Designing an antibody Fv against an Arm DNA-binding domain-containing protein

The target was an Arm DNA-binding domain-containing protein from Flavobacteriales: MEIHKLNLLFIISRSRTNKQGLAPINCRLTYKEQRKQFATGLFIKPIHWQNSEQRAHPPNEENNFINTQVSLIQKALFTFYSSKIRNKI

The starting Fv, numbered sequentially along its heavy (H:) and light (L:) chains, was: VH: EVQLVESGGSVVQPGRALRLSCAASGISIGSGQTYWVRQAPGKGLEWLGVIYGYYHLAYYADSVKGRFTISRDNSKNTLYLQMNSLRIEDTAVYYCAKLNLFYDPGSIRYIVWGQGTTVTVSS VL: QSVLTQPRSVSGSPGQSVTISCTGTSSDVGDRDFLSWYQQHPGKAPKFMIYDDFPAYSGVPDRFSGSKSGNTASLIISGLQAEDEADYYCSSDPNTDDYVFGGGTQLTVL

The two are predicted to dock like this:
Amino acid sequence: MEIHKLNLLFIISRSRTNKQGLAPINCRLTYKEQRKQFATGLFIKPIHWQNSEQRAHPPNEENNFINTQVSLIQKALFTFYSSKIRNKI
Amino acid sequence: EVQLVESGGSVVQPGRALRLSCAASGISIGSGQTYWVRQAPGKGLEWLGVIYGYYHLAYYADSVKGRFTISRDNSKNTLYLQMNSLRIEDTAVYYCAKLNLFYDPGSIRYIVWGQGTTVTVSS
Amino acid sequence: QSVLTQPRSVSGSPGQSVTISCTGTSSDVGDRDFLSWYQQHPGKAPKFMIYDDFPAYSGVPDRFSGSKSGNTASLIISGLQAEDEADYYCSSDPNTDDYVFGGGTQLTVL
């Protein structure tokens, strides 16, 4: 029996930093050896992103909003893939 | 229940301005992405622009850049499309569409559409 | 400038399967993920049906599915029904600089 894991990585597109110094955040997901990436609609000052922790820092109103949204996206994607929507028996 | 209702469509002469409204209920326009899309008679869908509500960042298609502006009024939960220097080719049904993350457990992203408002540009 | 190409029309008989293609470049389709599909009946607003290869919501009929191979995304409608007669649009996933719709495909159910 093979078990497939969902892996998520949030990626800052530094090359697309806008005039306000905000870069978009994309979500890369890997499932069954397929990689897919989508725009989260979130933006961050690149210096605030801690890539190893996959979180925004320091705590402030904007970074707390980002961390809340990242957590919600993670929960939704793990729920979607764990619900066996793609596995009919 | 999430709803979007467009209004403000009318018949106007070329070169005039018009402001469309998109009133949202059941969801806040102050977060996430909201889009304007149009459809000319007998033609396909054309994306016009997007606003990222939390950041108030807006981006536009080349066809309308410099003439159209997206804005919002959070107190009225309403999005606007200001259309300046209208041309005959701007004649279309105009839709707003709202990205609704986490719509249900079986959905990653859902886009809610309004019913549209008609703009006719003629002399 | 992004371009998504769809056939102008496709037809099928009730109970058959049809496929609607959406073709672009690697930057428009091949390297992009989460292409979307919309259904539009005459006089109605578009309805979001498929996000990538997933249903857009739990009420989407099982006969609708999506796939992607190379620079072509496909909407597959199996067990075709009369109410499936509509226009269908593919769309890129929006980002900050190019959100685009395909030209649309008219599906006729014979």

All structures and effects on binding here are a prediction model's presumably reasonable guesses, and none was measured.

1. The first mutant combined H:L57G and L:D93Y. H:L57 had rested against target F43 (target residues carry no prefix), while L:D93 had only grazed F38 and A39. The resulting Fv was predicted to be a looser binder than the starting design. The tyrosine settled on A39, but the glycine held no lasting contact and the Fv adopted a different pose. Uncovering the F43 ring may have been costly, though neither mutation was tried alone.

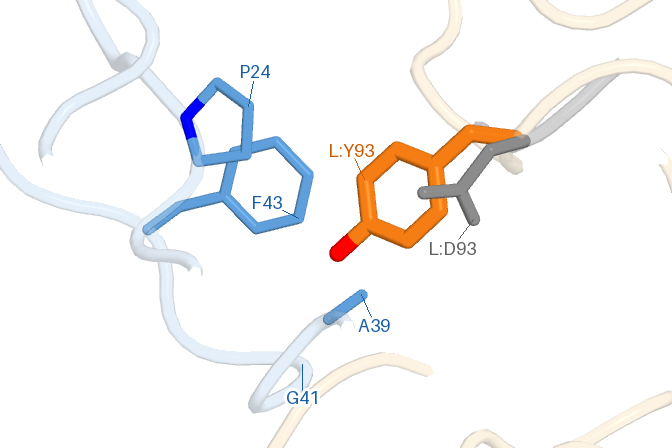
L:D93Y near target P24, A39, G41 and F43, with the old side chain gray, the new one orange and target residues blue. Dashes in these pictures mark polar contacts in a single prediction; the discussion ignores those that don't recur across predictions.

2. Next came H:G106R with L:D53S. The glycine had brushed F80, and the aspartate had formed a salt bridge with K36. The model flagged this pair as probably looser than the starting design. The arginine reached K88, the salt bridge vanished, and the pose shifted, moving H:L57 from F43 to Q20. Setting arginine beside a lysine of like charge may have contributed.

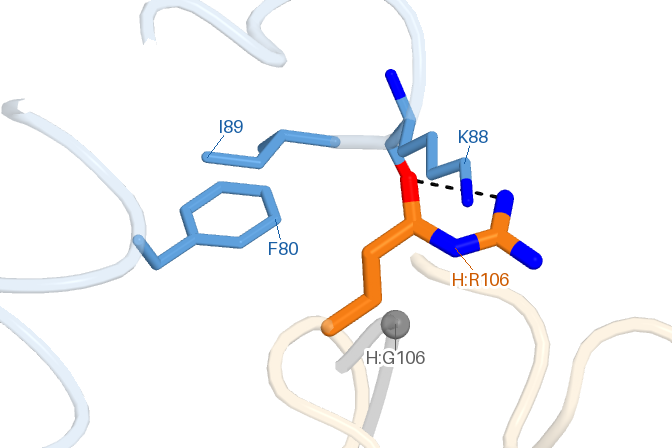
H:G106R with target F80, K88 and I89.

3. L:R32E reversed the charge of a CDR-L1 residue that had no stable contact with the target. It improved predicted affinity, and this mutant became the best design so far. The glutamate lay against R35, and its backbone hydrogen-bonded to that of Q37. L:D31 gained a backbone hydrogen bond to K36, although L:D33 loosened its hold, L:D53 lost its salt bridge and L:K68 came near the like-charged K36. An acid probably suited R35 better than another arginine did, letting the loop line up along the target strand.

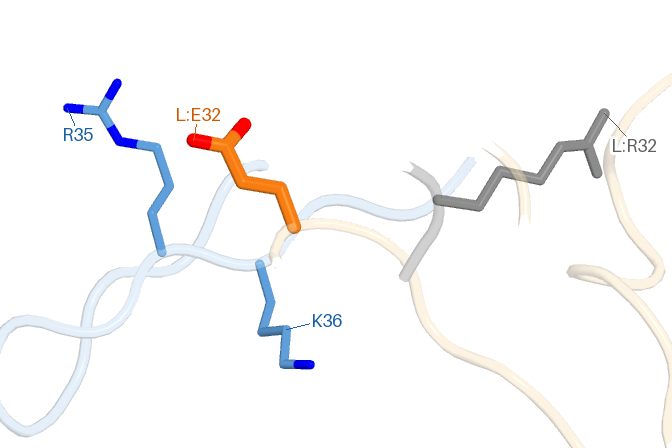
L:R32E with target R35 and K36.

4. H:T34L, H:H56R and L:E32Y were made together. Of the old residues, only L:E32 had engaged the target, at R35 and Q37. For this mutant, the modelled interface bound worse than that of the best design so far. The pose shifted, L:Y32 and H:L34 found no lasting partner, H:R56 only skimmed Q20, and L:D31 lost its bond to K36. Undoing the backbone pairing was a likely cause, though the heavy-chain mutations could share the blame.

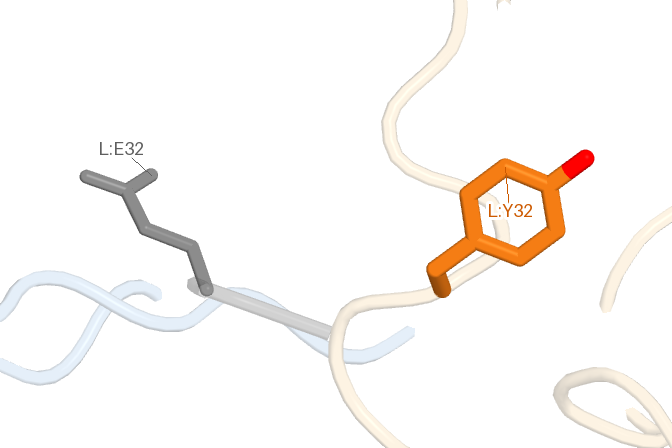
L:E32Y, with no target residue close enough to be drawn.

5. H:G106F put an aromatic ring on the CDR-H3 glycine that had lightly touched F80. The result was a looser predicted binder than the best design so far. The ring did pack against F80, but the Fv shifted, separating H:Y52 from G41, H:Y55 from L42 and H:L57 from F43. The local gain may have come at the expense of the CDR-H2 fit.

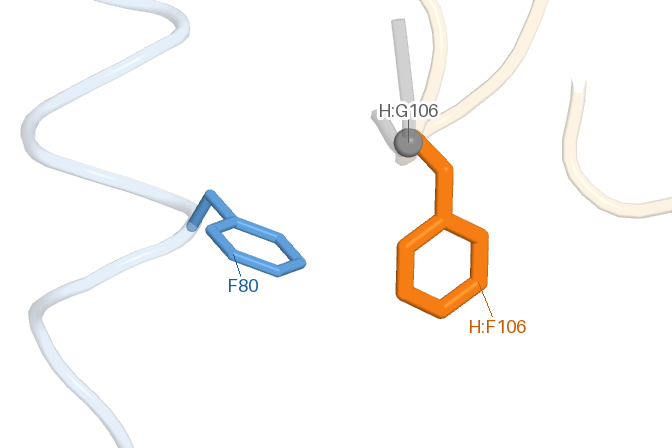
H:G106F with target F80.

6. H:I108L moved a branch point in the CDR-H3 side chain that sat against L77 and F80. The prediction was probably indistinguishable from that for the best design so far, so isoleucine stayed. Leucine kept the same partners, suggesting that this hydrophobic helix face could accept either shape.

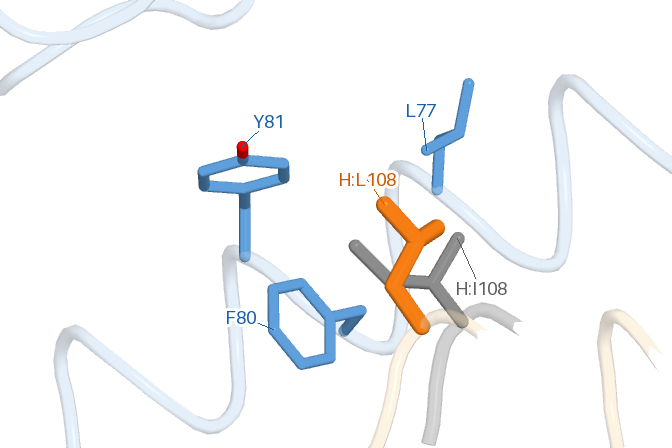
H:I108L with target L77, F80 and Y81.

7. H:Y54F and H:Y55W altered neighbouring CDR-H2 aromatics. H:Y54 had leaned on F65, while H:Y55 had covered L42 and F43 and hydrogen-bonded to the F43 backbone. Together they weakened predicted affinity relative to the best design so far. The phenylalanine met E61, E62 and F65, and the tryptophan met L22, F43 and E62, but the pose moved and that hydrogen bond disappeared. Tryptophan, bulkier and lacking a hydroxyl, perhaps could not anchor the loop as tyrosine had.

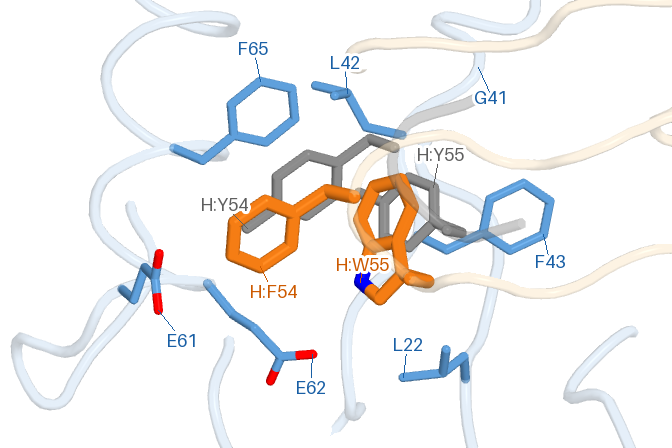
H:Y54F and H:Y55W with target L22, L42, F43, E61, E62 and F65.

8. H:L101V was paired with H:I108L in CDR-H3. H:L101 had just reached I73, and H:I108 had rested on L77 and F80. This mutant's interface was computed to bind worse than that of the best design so far. In a shifted pose, the valine grazed T40 and Q69, the leucine traded F80 for F38, and CDR-H2 rearranged its contacts. Since H:I108L alone had been neutral, the valine or the combination was probably responsible.

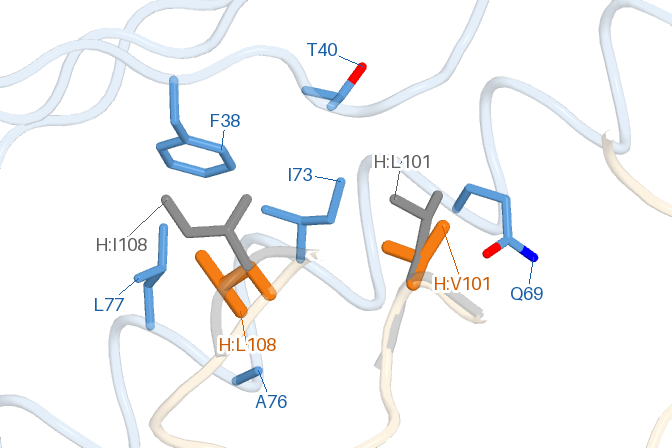
H:L101V and H:I108L with target F38, T40, Q69, I73 and L77.

9. The next mutant carried H:F102Y, L:Y51K and L:D52W. H:F102 had nestled against L72 and A76, framework residue L:Y51 had brushed F38, and L:D52 had made a salt bridge with K36. The resulting Fv was predicted to be a far looser binder than the best design so far. H:Y102 came off the helix, L:K51 skimmed A39, and L:W52 lay against L29 and K36 as the pose shifted. A hydroxyl at a hydrophobic contact and a more positive charge near K36 could both have hurt.

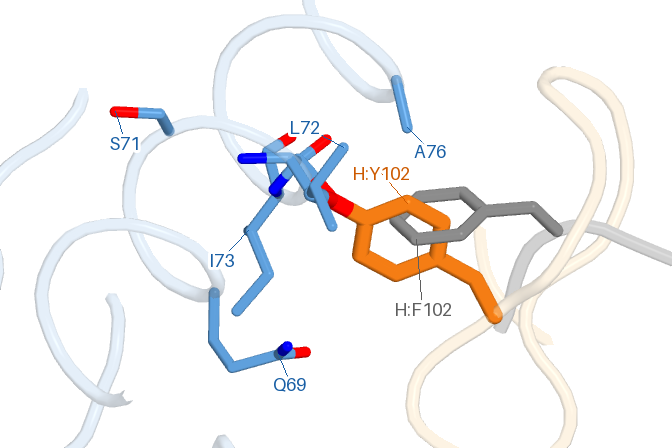
H:F102Y with target Q69, S71, L72, I73 and A76.

10. L:F34R replaced the CDR-L1 ring that had lain across K36, Q37 and F38. The model flagged it as probably far looser than the best design so far. Arginine touched Q37 and hydrogen-bonded to its backbone but left K36 and F38, and the shifted pose pulled H:Y55 off L42 and F43. A flexible, charged side chain was apparently a poor substitute for a flat hydrophobic one.

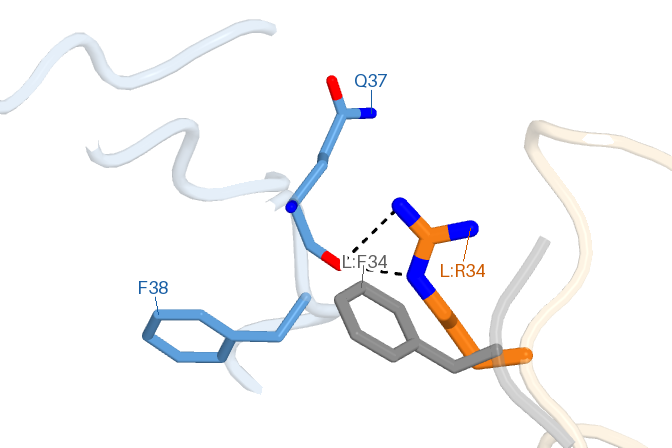
L:F34R with target Q37 and F38.

11. L:D53P and L:N95R came together. By now L:D53 in CDR-L2 had no regular partner, while L:N95 in CDR-L3 rested on A39. The pair improved predicted affinity and joined L:R32E in the best design so far. The proline only grazed K36, the arginine held no stable contact, and L:D52 lost its salt bridge with K36. These contacts did not explain the gain.

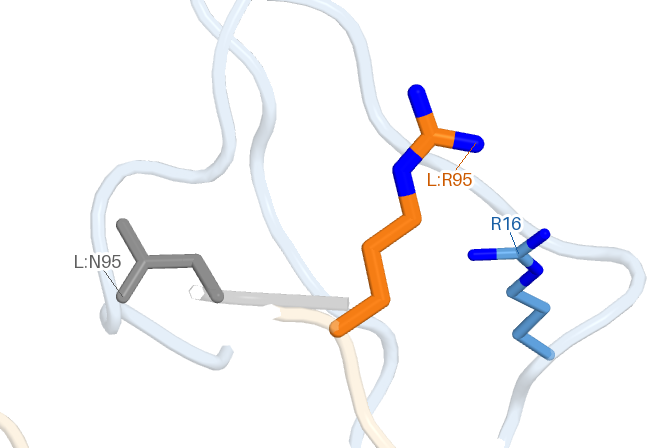
L:N95R with target R16.

12. L:F34S put a small polar residue in place of the ring spanning K36, Q37 and F38. For this mutant, the modelled interface bound far worse than that of the best design so far. Serine hydrogen-bonded to the A39 backbone, but the pose shifted, L:D31 lost its bond to K36 and H:I108 left F80. As with arginine, a new hydrogen bond seemingly could not repay the lost ring packing.

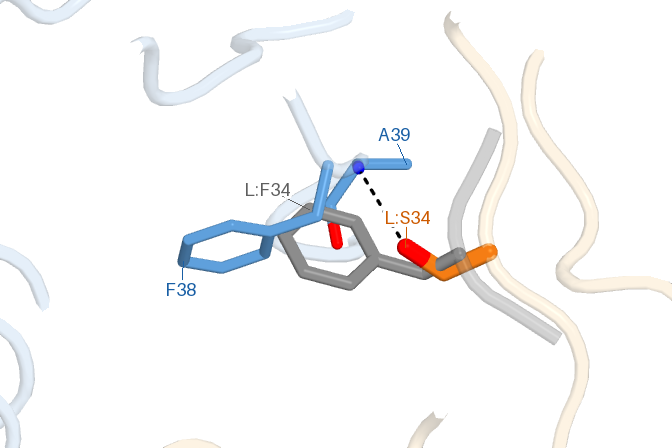
L:F34S with target F38 and A39.

13. H:R109F changed a CDR-H3 arginine that had been in light contact with F38 and A39. The resulting binder was predicted to be about as tight as the best design so far, and it was not kept. Phenylalanine found no lasting partner, while L:D33 gained a backbone hydrogen bond to K36. Either the arginine contributed little or the changes may have cancelled out.

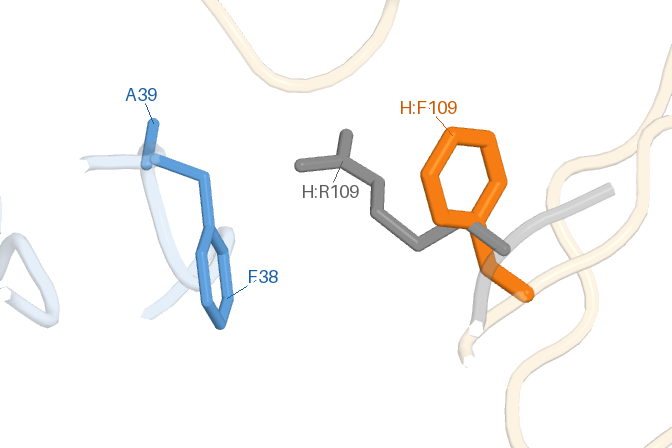
H:R109F with target F38 and A39.

14. H:G30S, H:L101V and L:D33N were combined. H:G30 had made no stable contact, H:L101 had brushed I73, and L:D33 had skimmed K36 and Q37. The model marked this mutant as probably tighter, making it the best design so far. Neither new heavy-chain residue engaged the target, but L:N33 made a backbone hydrogen bond to K36. L:T96 settled against F43, while L:F34 let go of Q37. A better fit along the strand may have helped, though no single mutation could be credited, and H:L101V had also appeared in the weaker-predicted mutant 8.

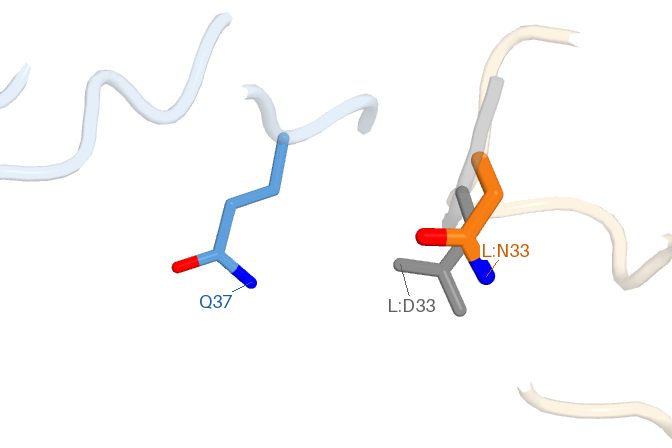
L:D33N with target Q37.

15. H:G106F was tried on the updated background, where the glycine still only brushed F80. It weakened predicted affinity relative to the best design so far. This time the ring merely grazed F80 and S83, which did not explain the loss. Every mutant replacing this glycine had fared worse, hinting that the loop needed its small size or backbone freedom.

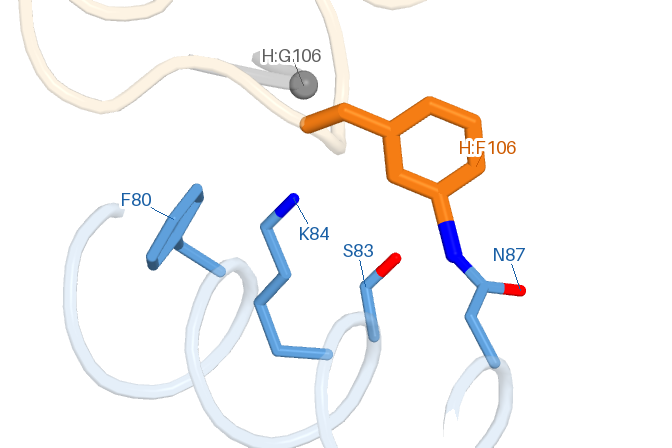
H:G106F with target F80, S83, K84 and N87.

The best design overall was mutant 14, carrying H:G30S, H:L101V, L:R32E, L:D33N, L:D53P and L:N95R. It was predicted to bind far better than the start, with a confidently modelled interface. Its sequence was: VH: EVQLVESGGSVVQPGRALRLSCAASGISISSGQTYWVRQAPGKGLEWLGVIYGYYHLAYYADSVKGRFTISRDNSKNTLYLQMNSLRIEDTAVYYCAKLNVFYDPGSIRYIVWGQGTTVTVSS VL: QSVLTQPRSVSGSPGQSVTISCTGTSSDVGDENFLSWYQQHPGKAPKFMIYDPFPAYSGVPDRFSGSKSGNTASLIISGLQAEDEADYYCSSDPRTDDYVFGGGTQLTVL

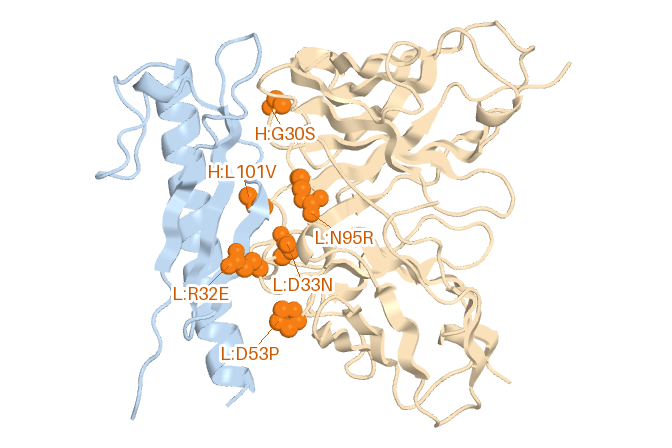
The final complex, with the target pale blue, the binder pale orange and side chains that differ from the start as orange spheres.

Along the target strand from R35 to A39, the predictions favored backbone hydrogen bonds from L:D31, L:E32 and L:N33, with an acid facing R35. They most clearly favored a hydrophobic ring at L:F34, against L29, K36 and F38. Around G41 to F43, the preferred design kept H:Y52, H:Y55 and H:L57, pairing aromatic and aliphatic packing with a tyrosine hydrogen bond. L:T96 joined them at F43, and L:D97 formed a salt bridge with R16. The helices took hydrophobic side chains: H:Y54 on F65, H:F102 on L72, isoleucine or leucine at H:108 on L77 and F80, and L:F54 on F80, Y81 and K84.

Salt bridges to K36 appeared dispensable. The predictions instead argued against polar replacements for L:F34, bulk at H:G106, and new contacts that came at the cost of moving CDR-H2 from its seat on G41, L42 and F43.